The starting design was an antibody Fv, a paired heavy-chain and light-chain, posed against the general stress protein FMN-binding split barrel domain-containing protein. Residues are numbered sequentially along each chain shown.

Target: MNQKESYNKLFELIEKNDIAMMTTIQDSKLVSRPMSYQDVDTSGDIWFMSTRTEKTEEIEKDNRVNLSFANKGYVSISGNAFIVNDNDKIKEYWSKGIEAFLKTNPEDPNVVLIKVVPESAEYWATDESVKTVVEGIKSLFSKEKGNREDSSLNESLNLK
Starting design: VH: EVQLQQSGAELVRPGALVKLSCKASGFTLILFHIHWVKQRPEQGLEWIGWIDLVDRKTIYDPRFRGKASITADTSSNTAYLQLSSLTSEDAAVYYCATSRRRGPAPLSYWGQGTTLTVSA VL: DIQMTQSPSSLFASLGGKVTITCKASQDISDYLAWFQHKPGKGPRLLIHYSSLLLPGIPSRFSGSGSGRDYSFSISNLEPEDIATYYCLQYYNGYTFGGGTKLEIK

In silico complex, binder last:
């Protein structure tokens, strides 16, 4: 299975889930809770919507995380989490489902996004006993998106 | 940057078949629903249907059942709209549009449109 | 199937003014309503979803409101770039566009 096929299968499995278990580091312990999965964006980052709690404070202390998805296959993703307080992006992701889940509105200052930047992933398809390891998730999105942090350079090369 | 690039204008004969394409760059189609929308002059926008590559599912507006076929190729990151048995009623601009599969905002990204002319 | 009635079909307004466009659904659509701007030669642009939530980068002079079956879209402080056709879209069950509103500015 080539790299592009593995990426497509990984995202197919992720997309079959509404909830992921997020494991964080809290005072030298690994602690997990269910998180409302929102999206994988065009940069390859994985988004969750949450309210501020002790978990957001612990992420600010040590942002290493693992994500587990377990509907119709199994996925384990290692990466780093970041707390994002961006009202425009909260509105972009807002839905009736999120409103019911969080029991609040998109203007609530306690609502935040959690962005997970993936480093590596492993998955097991439902009809396979052998895991597949996916590396370089961000590198694929960087190549296709090309130059988010140096988009002016790419535009220069294309024009100049 | 997320872009949808559609194929060029088509001039076709009545009764023919045409296949329009929509190539995505800056994202993979499997994370999105892919929609097609028809616009005739003076008649506004009409939703044709969509494809979900995760569930392997297509849904069409009843008015386009038997007329339209939506497919996609994830390896080339390209979606397709096939129109069969063309008549003058099929002459229109056709748009592809996507929304994040999980996101609530509908039809967030649009192609530039493909003009289809049917020689009468 | 859900029908969408959009009013008016065309508008003339002055620079710096305000316009309001309405859409009425044939049934309750629970705020699953979007507003689009469409200029010739380009694909439509999503402005607002979930009745009132502006997409990133959309100026605050655009607004949406409503609930149930009745929805409104307003543009304040009209600018020349606002010349376009505007559409509502219900996405509660299936996808249905309103008939559109052509905005001219004098």
């Amino acid at each position: 299975m080539n790299q592009k096929e593995s990426y497509n299968k990984l995202f197919e499995l992720i997309e079959k889930n509404d909830i992921a278990m997020m494991t964080t580091i809290q005072d030298s312990k690994l602690v997990s809770r269910p998180m409302s999965y929102q999206d994988v964006d065009t940069s390859g980052d994985i988004w969750f919507m949450s309210t501020r709690t002790e978990k957001t404070e612990e992420i600010e202390k040590d942002n290493r995380v693992n994500l587990s998805f377990a509907n119709k296959g199994y996925v384990s993703i290692s990466g780093n989490a970041f707390i994002v307080n961006d009202n425009d992006k909260i509105k972009e992701y807002w839905s009736k489902g999120i409103e019911a889940f969080l029991k609040t509105n998109p203007e609530d200052p306690n609502v935040v996004l959690i962005k997970v930047v993936p480093e590596s992933a492993e998955y097991w398809a439902t009809d396979e006993s052998v895991k597949t390891v996916v590396e370089g998730i961000k590198s694929l999105f960087s190549k296709e998106k090309g130059n988010r942090e140096d988009s002016s350079l790419n535009e220069s090369l294309n024009l100049k | 940057e997320v872009q949808l690039q559609q194929s060029g204008a088509e001039l076709v004969r009545p009764g023919a078949l045409v296949k329009l394409s929509c190539k995505a760059s800056g994202f993979t189609l499997i994370l999105f629903h892919i929609h097609w929308v028809k616009q005739r002059p003076e008649q506004g926008l009409e939703w044709i249907g969509w494809i979900d590559l995760v569930d392997r599912k297509t849904i069409y507006d009843p008015r386009f059942r038997g007329k339209a076929s939506i497919t996609a190729d994830t390896s080339s990151n390209t979606a397709y709209l096939q129109l069969s048995s063309l008549t003058s009623e099929d002459a229109a601009v056709y748009y592809c549009a996507t929304s994040r599969r999980r996101g609530p905002a509908p039809l967030s990204y649009w192609g530039q449109g493909t003009t289809l002319t049917v020689s009468a | 199937d859900i029908q969408m009635t959009q009013s008016p079909s065309s508008l003339f307004a002055s620079l710096g003014g305000k316009v309001t466009i309405t859409c009425k659904a044939s049934q309750d659509i629970s705020d699953y309503l979007a507003w689009f701007q469409h200029k010739p030669g380009k694909g439509p642009r999503l402005l607002i979803h979930y009745s009132s939530l502006l997409l990133p980068g959309i100026p605050s002079r655009f607004s949406g409101s409503g609930s149930g079956r009745d929805y409104s879209f307003s543009i304040s402080n009209l600018e020349p770039e606002d010349i376009a056709t505007y559409y509502c879209l219900q996405y509660y069950n299936g996808y249905t566009f309103g008939g559109g509103t052509k905005l001219e500015i004098k």

The heavy-chain did most of the work. In CDR-H1, T28 hydrogen-bonded to target N8, while I30 and L31 packed around target N8, F11, E12, E15 and V40. V54 in CDR-H2 lay against target E12, E15 and K16. Three arginines in CDR-H3 met acidic residues: R100 paired with target D39 and E92, R101 with E15, and R102 with D18. The light-chain covered the neighboring edge, with D31 forming a salt bridge to target K96 and L53 packing on K91 and W94. Everything here, poses and outcomes alike, comes from a structural model; the effects are likely but have not been tested at the bench.

The first variant carried one heavy-chain mutation, G26A, just ahead of the CDR-H1 contacts. It was predicted to bind better and became the incumbent. G26 had only grazed target T42, and A26 made no lasting contact itself. The gain appeared next door, where heavy-chain F27 now packed on target Y7 and F11. Perhaps the methyl group favored that loop arrangement, but the contacts don't prove it.

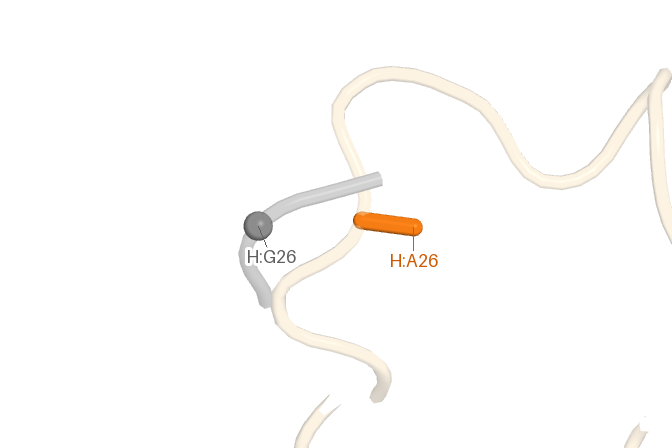
Close-up of heavy-chain G26A, old side chain gray and new one orange, with the old binder laid onto the new pose and no target residue (blue) near enough to be drawn. Throughout, dashed lines are the polar contacts of just the one model drawn; the discussion ignores those that don't recur across predictions.

Next came heavy-chain G103N with light-chain Y50V. Predicted binding improved again, and both mutations were carried forward. G103, in CDR-H3, had touched nothing, whereas N103 hydrogen-bonded to target E92 and packed on it. Y50, in CDR-L2, had brushed target K96, and V50 lost even that. A polar side chain suits a charged neighbor like E92, so N103 is the likelier contributor, though the pair was never separated.

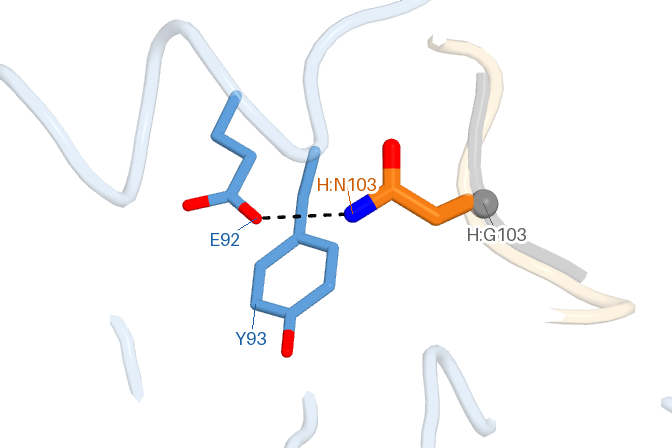
Close-up of heavy-chain G103N, with the old binder laid onto the new pose and target E92 and Y93 drawn.

Heavy-chain F27A was then paired with light-chain V50Y, which restored the original tyrosine. Predicted binding was essentially unchanged, so the incumbent stayed. F27 had packed on target Y7, F11, L140 and F141; A27 kept only the last two, along with the backbone hydrogen bond to K4. Y50 packed on target W94, S95 and K96 and hydrogen-bonded to E99. Gains on the light-chain side may have offset the smaller CDR-H1 side chain.

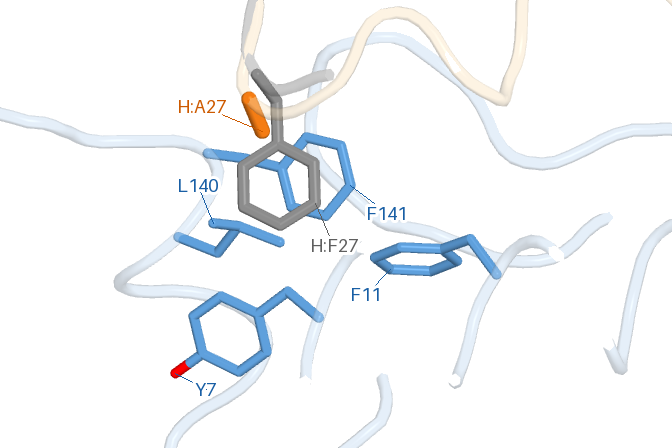
Close-up of heavy-chain F27A, with target Y7, F11, L140 and F141 drawn.

The variant with heavy-chain I30S and P104R was predicted to bind worse, and the incumbent was kept. I30 had packed on target N8, F11 and E12; S30 offered just a hydrogen bond to the backbone of N8. In CDR-H3, R104 gained hydrogen bonds to target Q38 and packed on Y93, but the pose shifted and T28 lost its bond to N8. A small polar serine probably fills the space beside F11 less well than isoleucine, though R104 may share the blame.

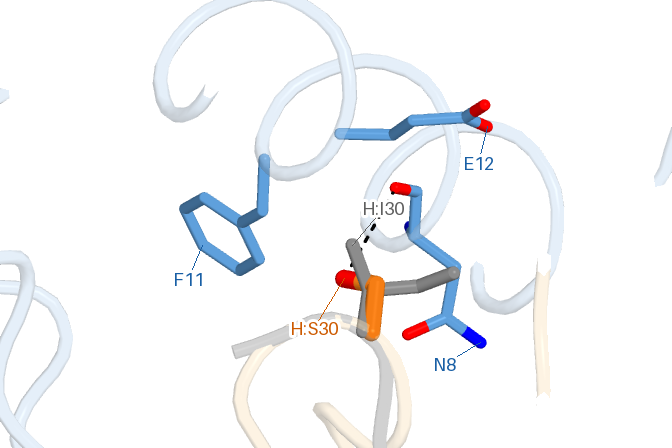
Close-up of heavy-chain I30S, with target N8, F11 and E12 drawn.

With heavy-chain F27L and R102Q, the modelled interaction got weaker, and neither mutation was kept. L27 packed on target F11 and T42 but lost the backbone hydrogen bond to K4. Q102 still reached the backbones of target E15 and N17, yet the salt bridge to D18 was gone. Glutamine is neutral, so it cannot replace that charge pairing, a plausible reason for the drop.

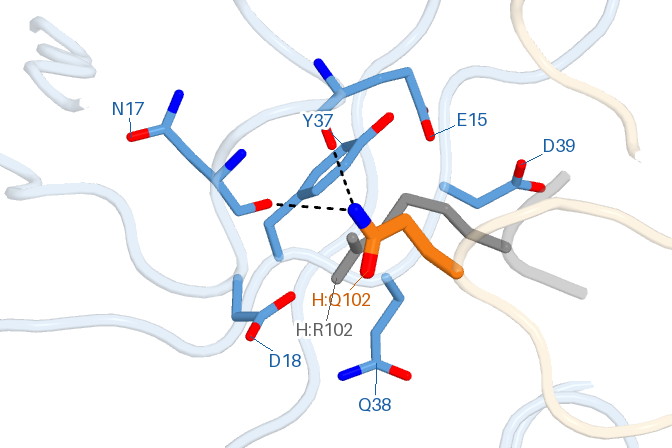
Close-up of heavy-chain R102Q, with target E15, N17, D18, Y37, Q38 and D39 drawn.

Heavy-chain L31F and light-chain S30R scored far below the incumbent, which remained in place. F31 packed on the same target residues as L31 had: F11, E15 and V40. R30, in CDR-L1, only skimmed target K96, and two like charges there are unlikely to help. Nothing in the contacts accounts for so large a predicted loss.

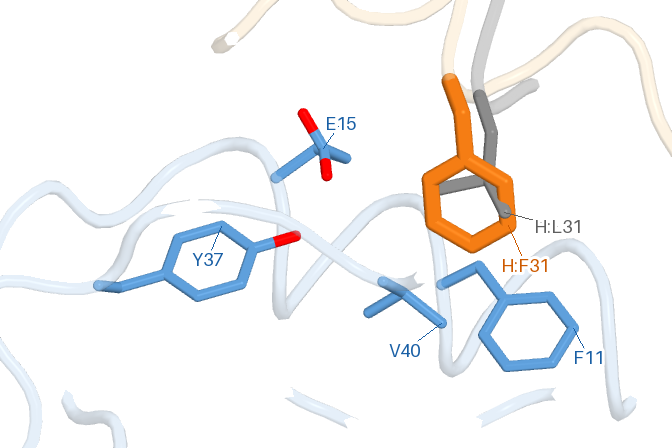
Close-up of heavy-chain L31F, with target F11, E15, Y37 and V40 drawn.

Heavy-chain F27A returned, now alongside heavy-chain P106Q and light-chain Y32E. This variant was predicted to bind more tightly, and all three mutations entered the incumbent. A27 again kept its backbone hydrogen bond to target K4 and its packing on L140 and F141. Q106, in CDR-H3, hydrogen-bonded to the backbone of target E92, where P106 had made no contact. E32, in CDR-L1, packed on target K96, a residue Y32 had not reached. An acid beside a lysine is a sensible charge match, but the credit can't be divided among the three.

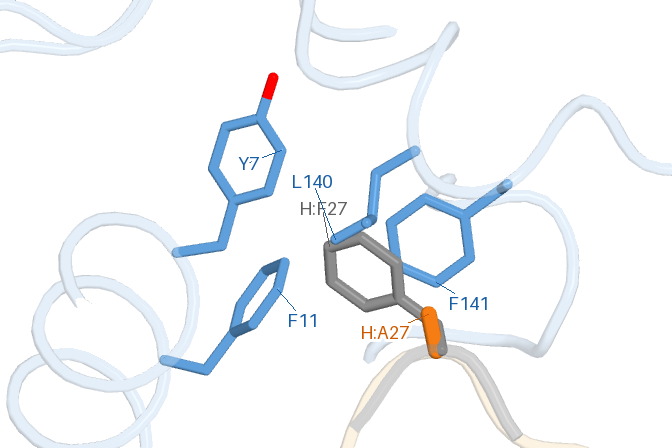
Close-up of heavy-chain F27A in this triple variant, with target Y7, F11, L140 and F141 drawn.

Two hydrophobic swaps followed, heavy-chain V54I and light-chain P56L. The pair was predicted to bind more weakly, so the incumbent held. I54 still packed on target E12 and E15 but no longer on K16, and L56 kept D88 while losing E92. Both changes added bulk without adding contacts, which may be why nothing was gained.

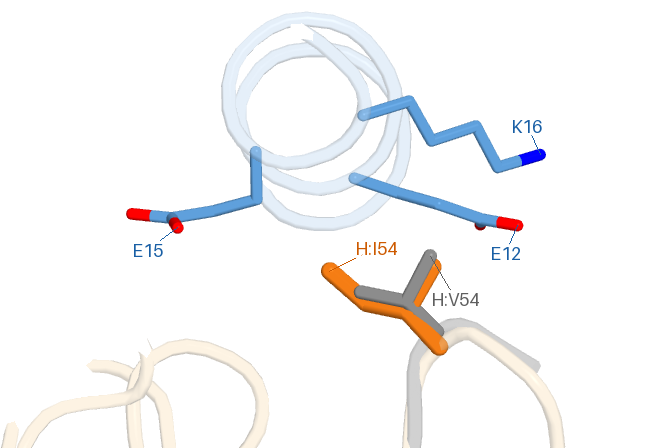
Close-up of heavy-chain V54I, with target E12, E15 and K16 drawn.

Heavy-chain L31K, light-chain S30R and light-chain L54Y were tried together. Predicted binding was reduced, and the incumbent was unchanged. K31 kept target F11 and formed a salt bridge with D39, but its packing on E15 and V40 disappeared. R30 and Y54 barely made contact, just like the residues they replaced. The new salt bridge evidently did not compensate for the other changes, which included T28 losing its hydrogen bond to target N8.

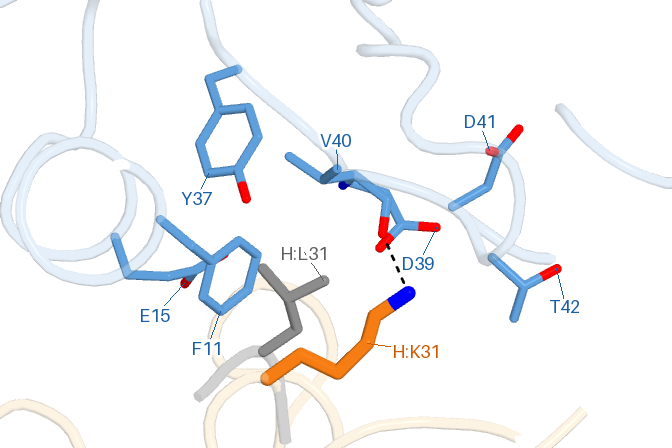
Close-up of heavy-chain L31K, with target F11, E15, Y37, D39, V40, D41 and T42 drawn.

The next variant combined heavy-chain A27E with light-chain D31E and V50D. It was predicted to bind far worse and was dropped. E27 only grazed target K4 and N8, losing the backbone hydrogen bond to K4 and the packing on L140 and F141. E31 preserved the salt bridge to K96, while D50 sat near target E99, where like charges should repel.

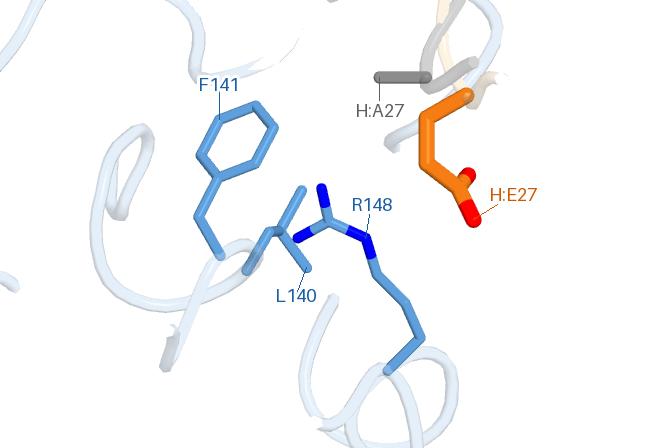
Close-up of heavy-chain A27E, with target L140, F141 and R148 drawn.

Heavy-chain R101E and R102K were joined by light-chain L53R. The modelled interaction was far weaker, and the incumbent stayed. The model could not place this variant reliably, so its new contacts can't be read. In the incumbent, R101 bridged to target E15, R102 to D18, and L53 packed on W94 and P106. Putting a glutamate opposite E15 would swap attraction for repulsion, a likely part of the trouble.

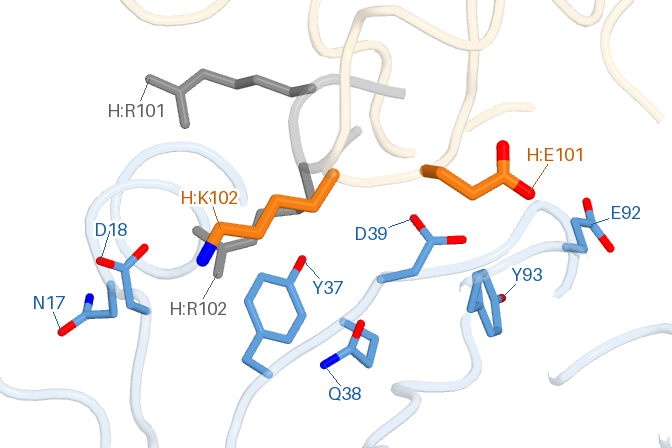
Close-up of heavy-chain R101E and R102K, with the variant laid onto the earlier design's pose and target N17, D18, Y37, Q38, D39, E92 and Y93 drawn.

Three heavy-chain mutations came next: T28S, L31F and R102N. Together they scored far below the incumbent, which was retained. S28 lost the hydrogen bond to target N8, and F31 again matched the contacts of L31. N102 bonded to the backbones of target Y37 and Q38 but had no charge with which to pair with D18. That missing charge may have mattered, though the variant doesn't isolate it.

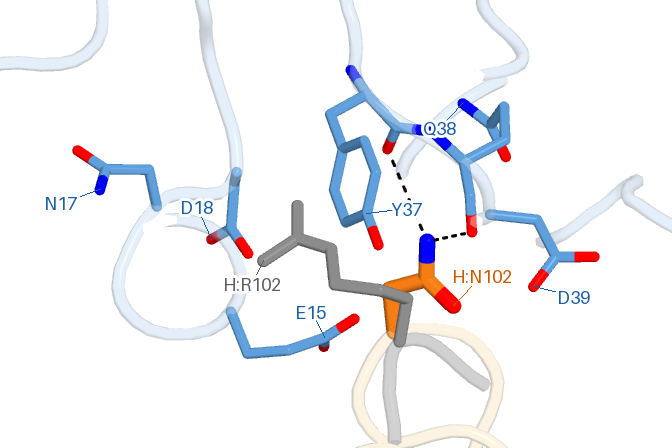
Close-up of heavy-chain R102N, with target E15, N17, D18, Y37, Q38 and D39 drawn.

Light-chain V50Y was then tested alone. Predicted binding was about level, so the incumbent kept V50. Y50 packed on target W94, S95, K96 and E99 and hydrogen-bonded to E99, but D31 lost its salt bridge to K96. The two effects may roughly cancel.

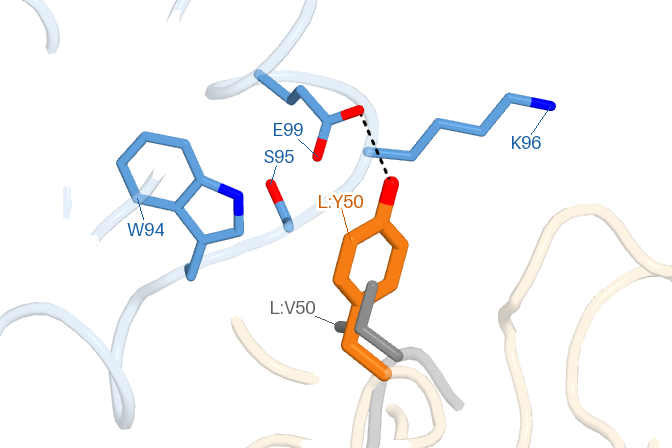
Close-up of light-chain V50Y, with target W94, S95, K96 and E99 drawn.

Heavy-chain L31A and R101W arrived with light-chain L55V. The trio was predicted to bind far worse, and none of it was kept. A31 held on to target F11 but lost E15 and V40. W101 still packed on E15 without the salt bridge or the hydrogen bond to its backbone. V55 lost a marginal touch on E92. Tryptophan's bulk cannot stand in for arginine's positive charge beside a glutamate, which probably contributed.

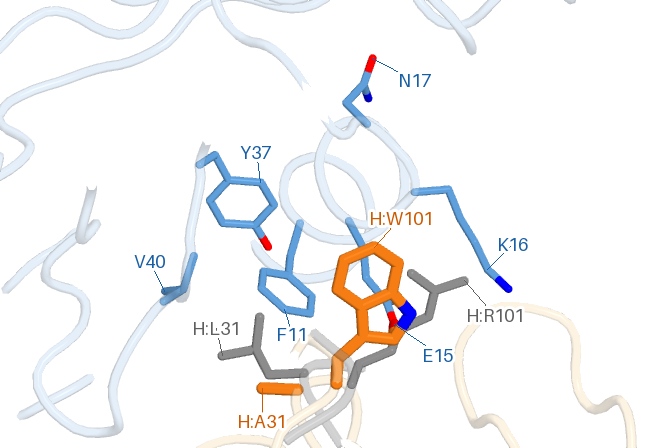
Close-up of heavy-chain L31A and R101W, with target F11, E15, K16, N17, Y37 and V40 drawn.

Heavy-chain D55E and A105G formed the next variant. It was predicted to bind better, and both mutations joined the incumbent. E55, in CDR-H2, lightly touched target K16 and K72, where D55 had made no contact; position 105 touched nothing before or after. Elsewhere, R102 added a salt bridge to target E15, while A27 lost L140 and F141. A longer acid near two lysines is reasonable chemistry, but the direct contacts are too slight to explain the gain with confidence.

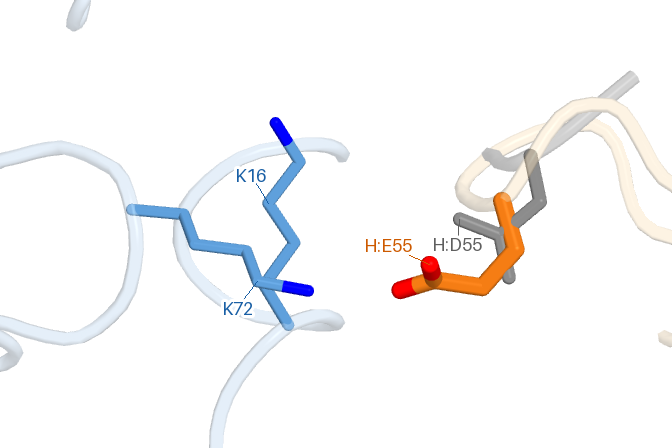
Close-up of heavy-chain D55E, with target K16 and K72 drawn.

That last incumbent was the best design overall, predicted to bind far better than the starting Fv. It carried heavy-chain G26A, F27A, D55E, G103N, A105G and P106Q, plus light-chain Y32E and Y50V.

Final design: VH: EVQLQQSGAELVRPGALVKLSCKASAATLILFHIHWVKQRPEQGLEWIGWIDLVERKTIYDPRFRGKASITADTSSNTAYLQLSSLTSEDAAVYYCATSRRRNPGQLSYWGQGTTLTVSA VL: DIQMTQSPSSLFASLGGKVTITCKASQDISDELAWFQHKPGKGPRLLIHVSSLLLPGIPSRFSGSGSGRDYSFSISNLEPEDIATYYCLQYYNGYTFGGGTKLEIK

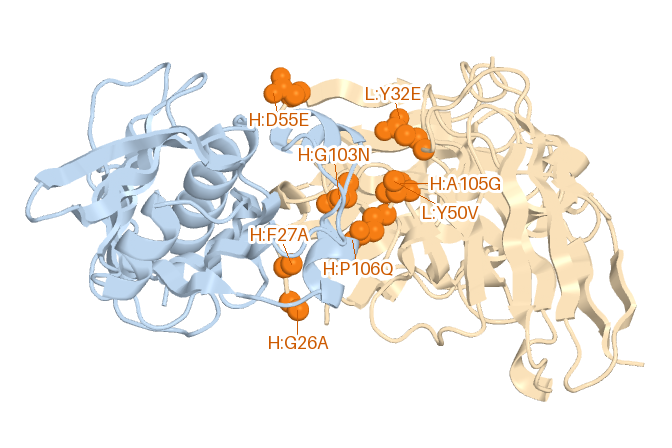
The whole final complex, with the target pale blue, the binder pale orange, and the side chains that differ from the start shown as orange spheres.

What the predictions favor for this target is a positively charged CDR-H3 set against its acidic patch. Heavy-chain R100, R101 and R102 faced target D39, E92, E15 and D18, and every variant that replaced R101 or R102 lost ground, even with lysine at 102, though always alongside other mutations. Next to them, polar N103 and Q106 suited the stretch around target E92 and Y93.

CDR-H1 seems to want medium-sized hydrophobics at I30 and L31, near target F11. Serine at 30 and phenylalanine, lysine or alanine at 31 all appeared in weaker variants, again never alone. T28 is worth keeping for its bond to target N8, and V54 for its fit against E12, E15 and K16. Position 27 tolerated alanine, so a large aromatic isn't needed there, but glutamate appeared in a much weaker variant.

On the light-chain, acidic D31 and E32 complement target K96, and L53 offers a hydrophobic contact for W94. Position 50 accepted valine or tyrosine about equally. The things to avoid are acids facing target E15 or E99, an arginine near K96, and trading away the CDR-H3 arginines for neutral side chains.